The starting design is a 93-residue minibinder, a long loop followed by two helices, modelled against the TIR-like domain of a Thoeris ThsB protein from Pseudomonadota.

Target sequence: MASIFGAIPAQTAKRRVFFSFHYQNDIWKVNQVRNSWRYNHENTRVSEGFFDGSIWESSRRTGPESLKNLIREGIKNTSVTCVLVGTATYERRWVRFELARSVVKGNGLLAVKINLMGNQQGYVSQEGPNPLDYMGVYNAGGAIRLAEIKAGKWVRYEDYTQAVELPATWIKPHDNNVIRLSRYAGSYCYKTQNGGANFSSWVRQAASDVGR

Starting design: GPDHNYRVDDSDSDSDSSSSGYKSDEDELEEIGYMLFLARNFLADLREAEADSGGDSDDERRRRRRKMRRLIALIKRLKRRLMRLLRRMARRQ

The predicted pose of the binder on its target:
Amino acid sequence: MASIFGAIPAQTAKRRVFFSFHYQNDIWKVNQVRNSWRYNHENTRVSEGFFDGSIWESSRRTGPESLKNLIREGIKNTSVTCVLVGTATYERRWVRFELARSVVKGNGLLAVKINLMGNQQGYVSQEGPNPLDYMGVYNAGGAIRLAEIKAGKWVRYEDYTQAVELPATWIKPHDNNVIRLSRYAGSYCYKTQNGGANFSSWVRQAASDVGR
Amino acid sequence: GPDHNYRVDDSDSDSDSSSSGYKSDEDELEEIGYMLFLARNFLADLREAEADSGGDSDDERRRRRRKMRRLIALIKRLKRRLMRLLRRMARRQ
């Protein structure tokens, strides 16, 4: 809207977004969103503490713990996590882990449906559930912990069992009743809500919701 | 008042089965592909930083190059694991 005219705009802090998604099903569509974001924003910094491969060399380096380490490092210097929602994204262990680690980090959360984007052949896919509806937080004896839905029931999240601290702006769970992560995040459709033009404002809102 | 649809089942549903957690070949393929995706993105970021390294100390550049070498090694190991998986899947056809 406003053109810059005689004023030097303050270079706002560059926002780095962690994208969480179903790799095999959605990578083509995900790359379209990621590339559009990168092309329109300078988001290319490399963290000095980004990766420590020596841990992986000594610990059987290609298993689940290595993937947990890669995910943790990917989130480390971001302020917003955007889950890109396809048909089966909600059930993927590693999407759930990325959302869990994002809560631990204190990132803003954002869900964006990508099922109505065409794939490489131009086909769309079935809408899937919002993964943020399948993760949540609850209070266990004064400690806030993560939960997930398995087999239709809320259960303790086992891939991160430590207590978490929630952003000050979040409504806190009081007892064993779960608050879903979707309570803390916007949900949008990339195709029908003009994601090409609006994604940056959705990111800005998600960051603002956690004071970043 | 318990909201029964929202209460966490904190009971140990401990099956105590040593066979739990078996991963399908399709799930393993997804994991390897995603690890390769992440590792390649990290390596690309480090290569970009190396190209822009005019202001960095010698120690910073040395540390970054060591990380790049370790990422390259990880990518090679992941490719080998992928090839083993693909051979196993082909035998099941």
């Amino acid at each position: 809207m406003a053109s810059i005219f005689g004023a030097i705009p303050a270079q706002t802090a560059k926002r780095r977004v962690f994208f969480s998604f179903h790799y095999q099903n959605d990578i083509w569509k995900v790359n379209q969103v990621r590339n559009s974001w990168r092309y329109n924003h300078e988001n290319t910094r490399v963290s000095e503490g980004f990766f420590d491969g020596s841990i992986w060399e000594s610990s059987r380096r290609t298993g689940p713990e290595s993937l947990k380490n890669l995910i943790r490092e990917g989130i480390k210097n971001t302020s917003v996590t955007c889950v890109l929602v396809g048909t089966a994204t909600y059930e993927r262990r590693w999407v759930r882990f990325e959302l869990a680690r994002s809560v631990v980090k204190g990132n803003g959360l954002l869900a964006v449906k990508i099922n109505l984007m065409g794939n490489q052949q131009g086909y769309v896919s079935q809408e899937g559930p919002n993964p943020l509806d399948y993760m949540g937080v609850y209070n266990a004896g004064g400690a806030i912990r993560l939960a997930e839905i398995k087999a239709g029931k809320w259960v303790r999240y086992e891939d991160y069992t430590q207590a978490v601290e929630l952003p000050a702006t979040w409504i806190k769970p009081h007892d064993n009743n779960v608050i879903r992560l979707s309570r803390y995040a916007g949900s949008y459709c990339y195709k029908t809500q003009n994601g090409g033009a609006n994604f940056s404002s959705w990111v800005r809102q998600a960051a603002s919701d956690v004071g970043r | 008042g318990p909201d029964h649809n929202y209460r966490v089942d904190d009971s140990d549903s401990d099956s105590d089965s040593s066979s739990s957690g078996y991963k399908s070949d399709e799930d393993e393929l997804e994991e390897i592909g995603y690890m390769l995706f992440l590792a390649r993105n990290f390596l690309a970021d480090l290569r970009e930083a190396e190209a822009d390294s005019g202001g960095d100390s010698d120690d910073e550049r040395r540390r970054r190059r060591r990380k790049m070498r370790r990422l390259i090694a990880l990518i090679k190991r992941l490719k080998r694991r992928l090839m083993r998986l693909l051979r196993r899947m082909a035998r099941r056809q």

The binder's first helix lies across target Phe21, Tyr23, Leu67, Leu70 and Trp94. Its second helix covers the target stretch from Glu48 to Thr62, and its N-terminal loop reaches target Trp154 and Asn176. All structures and binding effects here are model predictions, and experiments might show something different.

## Step 1: R77K

Binder Arg77, in the second helix, forms a salt bridge with target Glu57. If the binder takes on R77K, its engagement with the target is predicted to be preserved, and the starting design remains the current lead. The lysine loses the bridge and sits near the like-charged target Arg60, which suggests that this pairing contributes little.

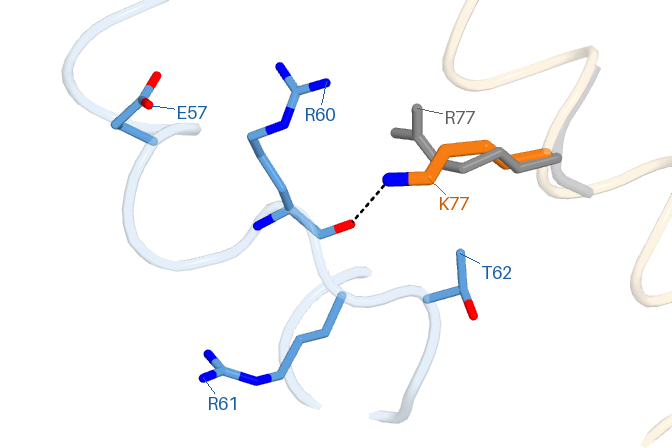
R77K beside target Glu57 and Arg60, with the old side chain in gray, the new one in orange and target residues in blue. In every panel, a dashed line is a polar contact in that particular model; the text goes by what most predictions agree on, which may be fewer bonds.

## Step 2: E31V

In the first helix, binder Glu31 rests against target Leu67 and Trp94 and hydrogen-bonds to the tryptophan. The E31V variant is predicted to leave the binder about as able to bind, so the edit is not kept. Valine touches the same residues without the hydrogen bond, so the carboxylate appears dispensable.

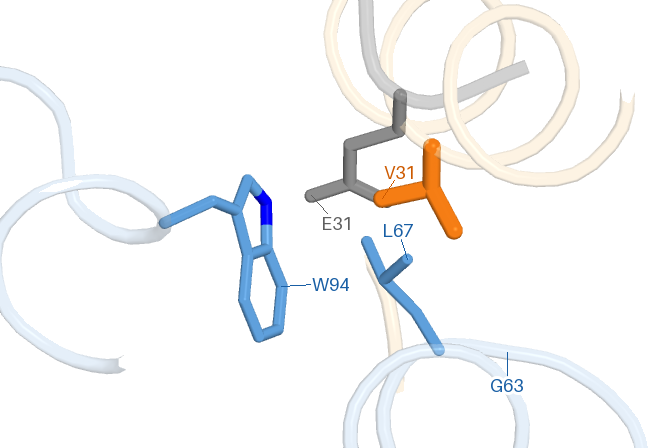
E31V with target Leu67 and Trp94.

## Step 3: E31W and F37W

Binder Glu31 contacts target Leu67 and Trp94, while binder Phe37 lies against target Phe21, Tyr23, Ile27 and Arg34. The variant with tryptophan at both positions loses a great deal of predicted affinity and is dropped. The model cannot place it on the target with confidence. Crowding by the large rings is plausible, but there are no contacts to confirm it or to single out either edit.

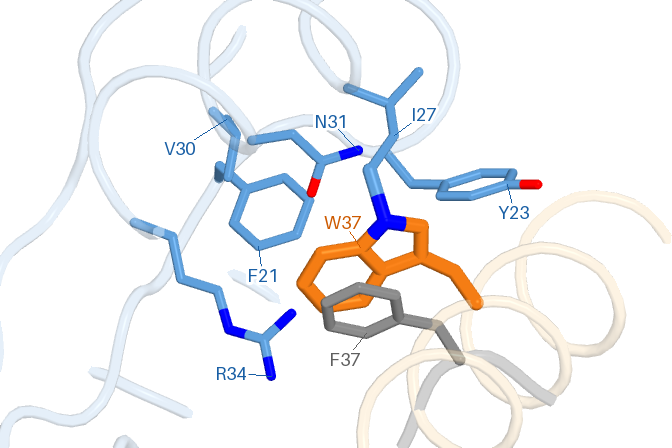
F37W among target Phe21, Tyr23, Ile27 and Arg34.

## Step 4: E31A

This edit trims binder Glu31, the neighbor of target Leu67 and Trp94, to a methyl side chain. After E31A, the binder is predicted to bind tighter, and this variant becomes the current lead.

Ala31 keeps contact with target Trp94 and the pose shifts, bringing binder Tyr22 against target Gly63 and into a hydrogen bond with the backbone of target Thr62. Since valine made no difference, removing the charge seems insufficient. The smaller size may let the helix settle differently.

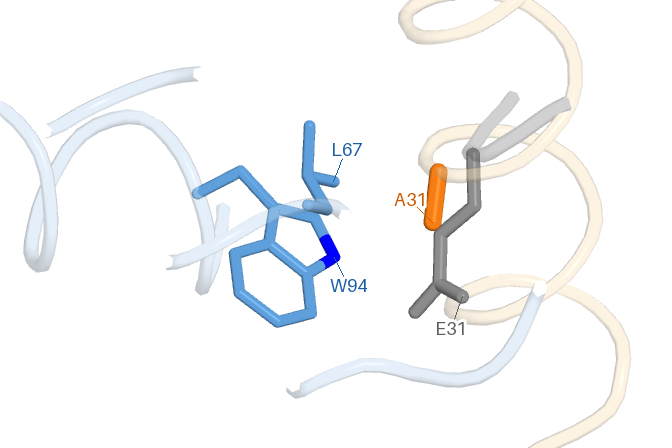
E31A next to target Leu67 and Trp94.

## Step 5: D10N and A31D

Binder Asp10, in the loop, only grazes target Tyr138 and Asn176, and binder Ala31 touches target Trp94. The pair D10N and A31D is predicted to be affinity-reducing, so the current lead stands.

Asn10 finds no lasting partner. Asp31 contacts target Leu67, hydrogen-bonds to Trp94 and forms a salt bridge with Arg92, and the pose moves again. The added polar contacts bring no net benefit, consistent with a preference for alanine here, though the edits are not tested separately.

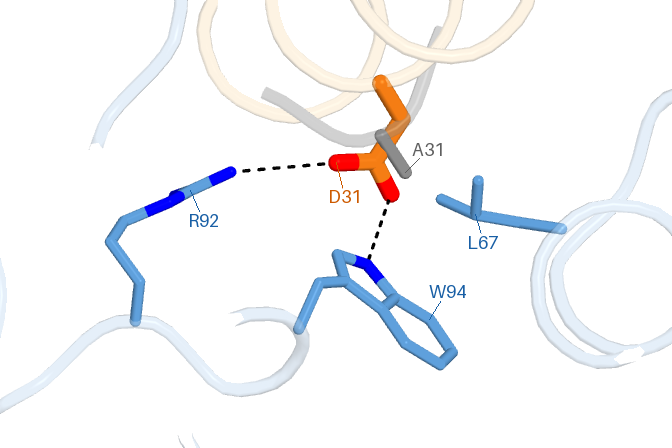
A31D with target Leu67, Arg92 and Trp94.

## Step 6: L38W

In the current lead, Leu38 of the first helix makes only light contact with target Leu67 and Leu70. If the binder takes on L38W, its engagement is expected to be impaired, and leucine stays. The tryptophan reaches target Phe50 and Phe51, but the pose shifts and binder Asp45 loses its hydrogen bond to target Ser47. Fitting the ring probably costs more than its aromatic contacts return.

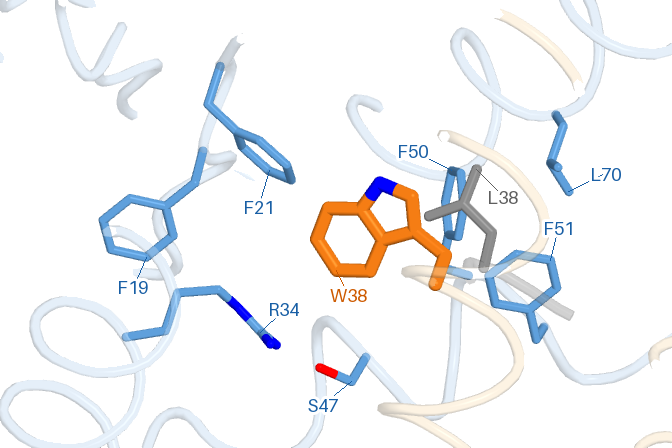
L38W with target Phe50, Phe51 and Leu70.

## Step 7: F37Y and D45Q

Both edits fall in the first helix, where binder Phe37 sits against target Phe21, Tyr23 and Ile27, and binder Asp45 hydrogen-bonds to target Ser47. This variant is predicted to leave the binder far better able to bind, and both edits enter the current lead.

Tyr37 retains the ring contacts and adds a hydrogen bond to target Arg34. Gln45 hydrogen-bonds to the backbone of target Gly49 and Phe51, while binder Phe42 gains contact with target Leu70 and Gly74. The hydroxyl seems to suit the polar edge of a hydrophobic patch, and glutamine can donate hydrogen bonds that aspartate cannot. How the gain divides between them is unknown.

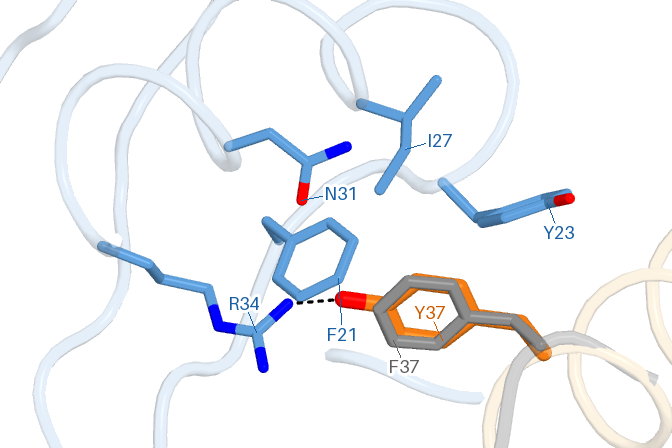
F37Y with target Phe21, Tyr23, Ile27 and Arg34.

## Step 8: Y34K

Binder Tyr34, in the first helix, touches target Tyr23, Leu67, Ile71 and Trp94 and hydrogen-bonds to Glu98. The Y34K variant gains predicted affinity and takes over as the current lead.

The lysine lies along target Tyr23 and Leu67, forms a salt bridge with Glu98 and hydrogen-bonds to the backbone of Phe21. It probably fits because its carbon chain suits the hydrophobic walls while its charged tip meets an acid among them.

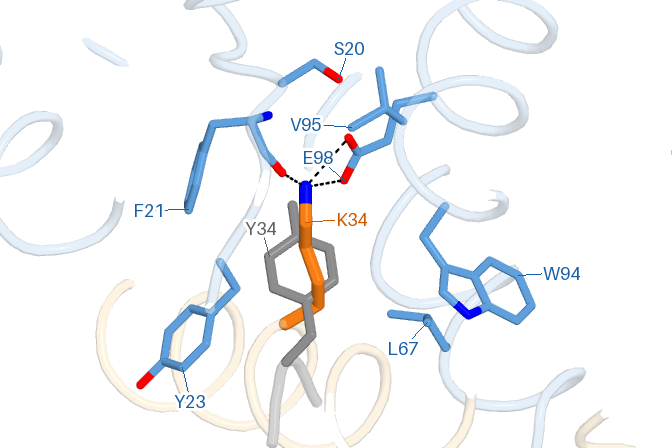
Y34K with target Phe21, Tyr23, Leu67 and Glu98.

## Step 9: M35Q

Next along the helix, binder Met35 nestles among target Thr62, Ser66, Leu67 and Leu70. After M35Q, the binder is expected to bind much more loosely, and the edit is discarded. Glutamine still touches both leucines and hydrogen-bonds to Ser66, but loses Thr62. Its length is similar to methionine's, so the likely cost is shielding a polar amide from water against a largely hydrophobic surface.

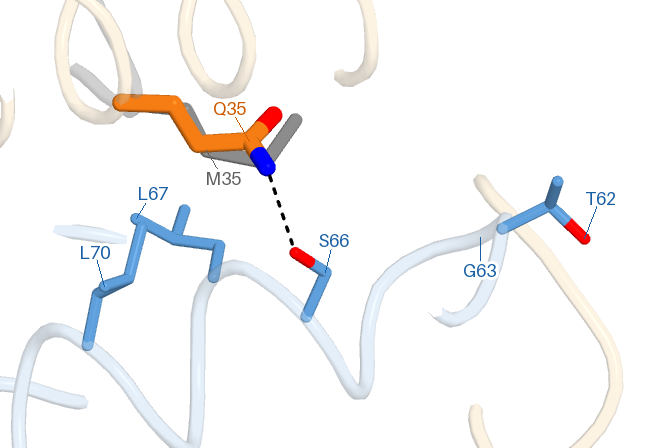
M35Q among target Thr62, Ser66, Leu67 and Leu70.

## Step 10: R7K

Binder Arg7, in the loop, has no persistent target contact in the current lead. R7K is predicted to be affinity-neutral and is not carried forward. The lysine only brushes target Trp154, as might be expected of a conservative edit at the margin of the interface.

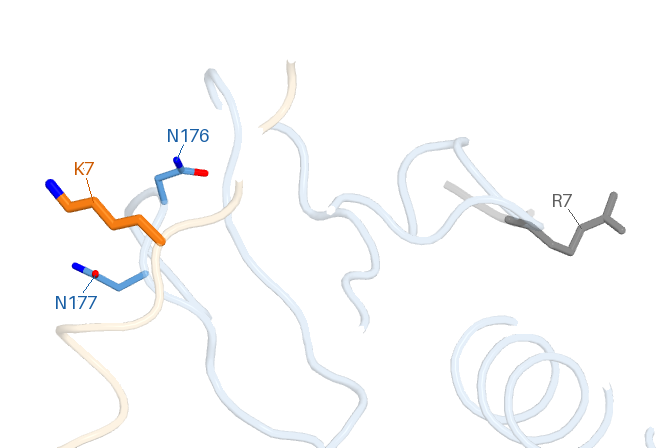
R7K near target Asn176 and Asn177, with the old binder laid onto the new pose.

## Step 11: L78W

Binder Leu78, in the second helix, rests on target Thr62. If the binder takes on L78W, its modelled engagement is impaired, so the current lead is unchanged. Tryptophan adds contact with target Trp56 and a hydrogen bond to the backbone of Arg60. However, binder Phe42 loses target Leu70, Glu73 and Gly74, suggesting that bulk on one helix disturbs the seating of the other.

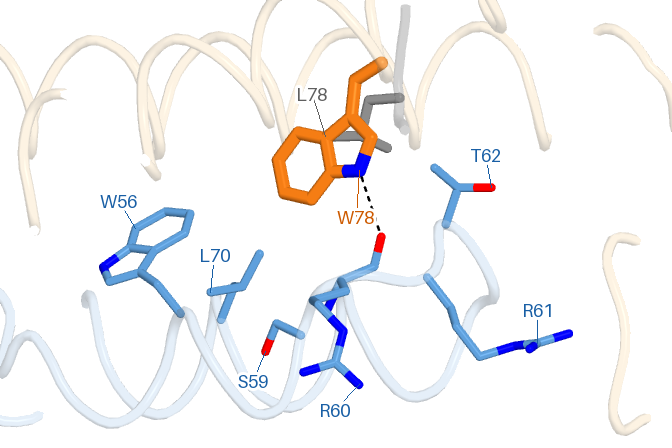
L78W with target Trp56, Arg60 and Thr62.

## Step 12: G33Q

Binder Gly33, in the first helix, scarcely reaches target Tyr23. The G33Q variant is predicted to leave the binder less able to bind, and glycine is retained. Glutamine does lie against Tyr23, but binder Glu30 loses contact with target His22 and its hydrogen bond to the backbone of Gln24. Although glutamine usually favors a helix more than glycine does, a side chain here may displace useful neighboring contacts.

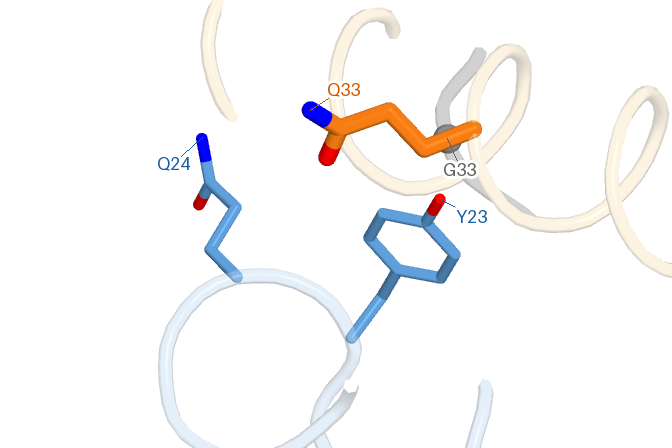
G33Q beside target Tyr23 and Gln24.

## Step 13: R70L

Binder Arg70, in the second helix, leans on target Trp56. The R70L variant roughly keeps its predicted affinity and is not adopted. Leucine maintains that contact and also touches target Ser58, so the position seems to need no positive charge.

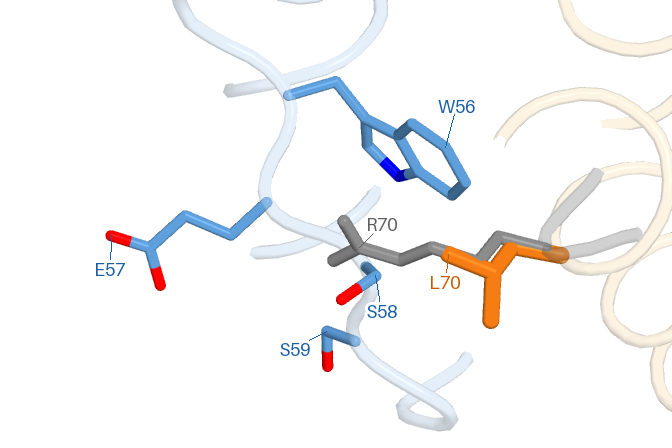
R70L with target Trp56 and Ser58.

## Step 14: L74H

One turn further on, binder Leu74 fits against target Trp56, Ser59 and Leu70. After L74H, the binder is predicted to bind more loosely, and the edit is set aside. Histidine retains only Trp56, and binder Met35 loses target Ser66 and Leu70. A flat, polar ring probably fills this hydrophobic space less well than leucine.

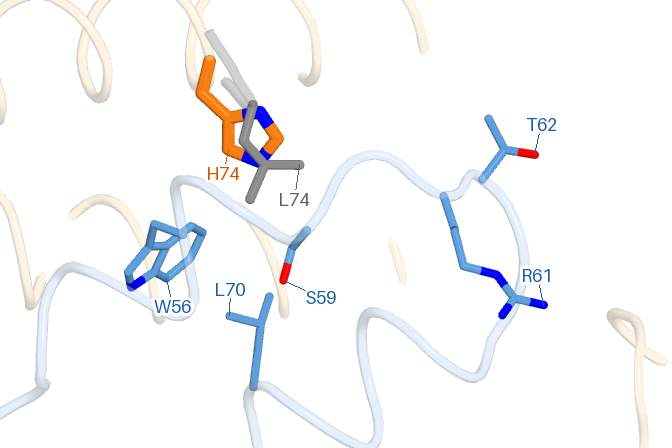
L74H with target Trp56, Ser59 and Leu70.

## Step 15: K23Q

Binder Lys23, in the loop, touches target Arg93 and forms a salt bridge with Glu158, while lying close to the positive charges of Arg93 and Lys150. K23Q is computed to be affinity-neutral, leaving the current lead in place. Glutamine keeps only the Arg93 contact. Attraction and repulsion disappear together and may roughly cancel.

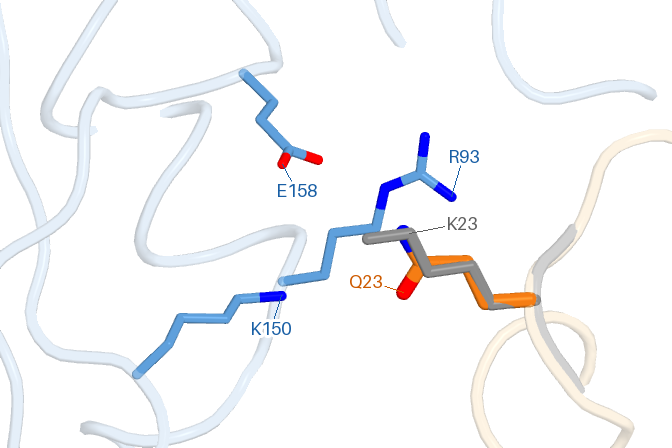
K23Q with target Arg93, Lys150 and Glu158.

## Step 16: D9T and L74R

Binder Asp9, in the loop, now has no regular target partner, whereas binder Leu74 contacts target Trp56, Ser59 and Leu70. If the binder takes on D9T and L74R, its engagement is expected to be impaired, and neither edit is kept.

Thr9 also stays clear of the target. Arg74 touches target Trp56 and hydrogen-bonds to the backbone of Ser59 and Arg61, but both it and binder Met35 lose target Leu70. The resemblance to L74H points to lost hydrophobic contact, although D9T cannot be excluded.

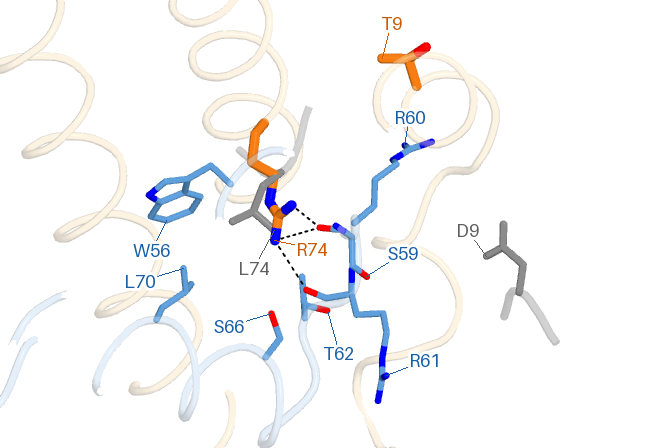
L74R, made together with D9T, near target Trp56, Ser59, Arg61 and Leu70.

## Step 17: Y22R and R81A

Binder Tyr22, in the loop, lies against target Gly63, Pro64 and Trp94 and hydrogen-bonds to the backbone of Thr62 and Gly63. Binder Arg81, in the second helix, hydrogen-bonds to the backbone and side chain of target Thr62. The variant with Y22R and R81A is predicted to leave the binder less able to bind and is dropped.

Neither new residue holds a contact with the target. Releasing the loop around target Thr62 likely explains the decline, but the share of each edit is unresolved.

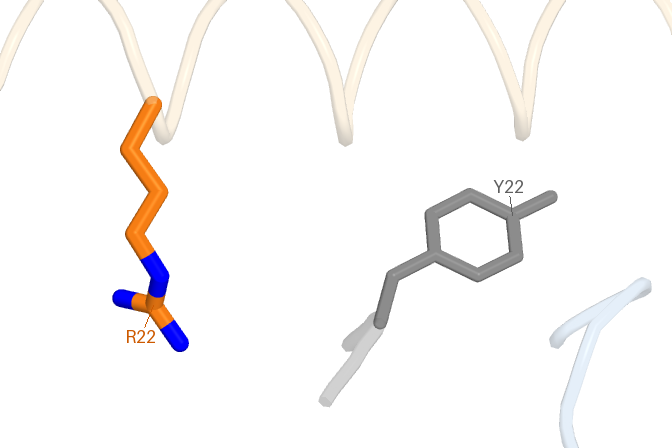
Y22R with the old binder laid onto the new pose, where no target residue is close enough to be drawn.

## Step 18: L29I and K34Q

Binder Leu29, in the first helix, touches target Gln24. Binder Lys34 lies along target Tyr23 and Leu67, pairs with Glu98 and hydrogen-bonds to the Phe21 backbone. The variant with L29I and K34Q loses much predicted affinity, so the current lead stands.

Ile29 keeps the Gln24 contact. Gln34 touches target Leu67 and hydrogen-bonds to Glu98, but gives up the salt bridge and the contacts with Phe21 and Tyr23. Losing lysine's charge and reach is the likelier cause, in keeping with its advantage over tyrosine, though L29I may contribute.

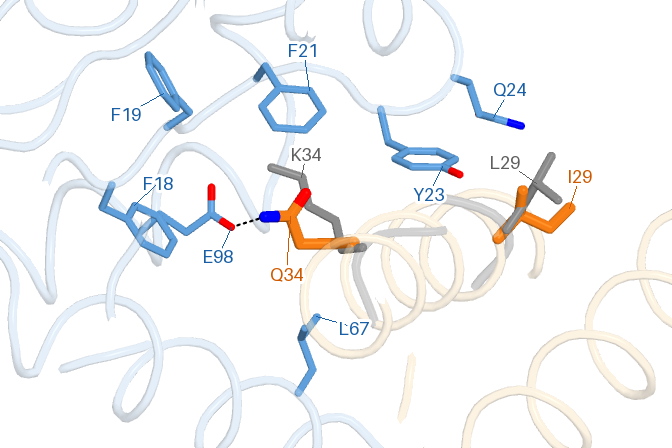
K34Q and L29I with target Phe21, Tyr23, Gln24, Leu67 and Glu98.

## The final design

The best design overall comes from step 8 and carries E31A, Y34K, F37Y and D45Q. It is predicted to bind far better than the starting design, with a confidently modelled interface that no longer includes the early N-terminal contacts.

Final design: GPDHNYRVDDSDSDSDSSSSGYKSDEDELEAIGKMLYLARNFLAQLREAEADSGGDSDDERRRRRRKMRRLIALIKRLKRRLMRLLRRMARRQ

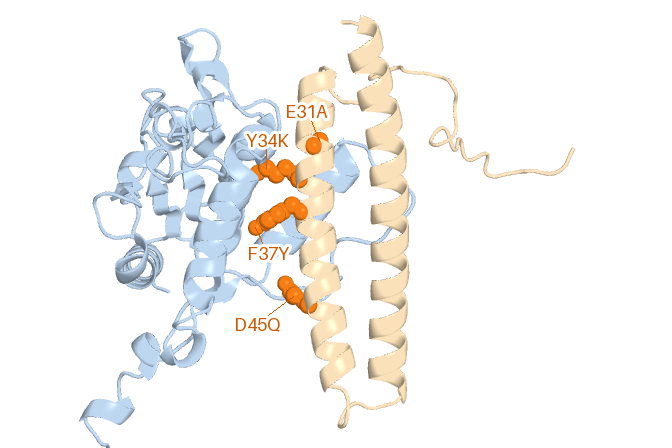
The final complex, with the target in pale blue, the binder in pale orange and side chains that differ from the start as orange spheres.

## What this target wants

The predictions favor a hydrophobic center, with binder Met35, Leu38, Phe42 and Leu74 gathered around target Leu70, and binder Leu78 on target Thr62. They favor alanine at binder position 31 beside target Trp94, and lysine at 34 reaching target Glu98. Binder Tyr37 and Gln45, favored as a pair, supply hydrogen bonds to target Arg34 and the backbone of target Gly49 and Phe51. Binder Tyr22 and Arg81, also tested only together, appear worth keeping for their hold on the loop around target Thr62. Binder positions 7, 23, 70 and 77 tolerate the edits tried.

The predictions disfavor polar replacements at binder positions 35 and 74, tryptophan at 38 or 78, and glutamine in place of Gly33. Paired edits also caution against aspartate at 31, glutamine at 34, and tryptophan at both 31 and 37. On this surface, a new contact seems to help only when it leaves the hydrophobic center and its neighboring hydrogen bonds well seated.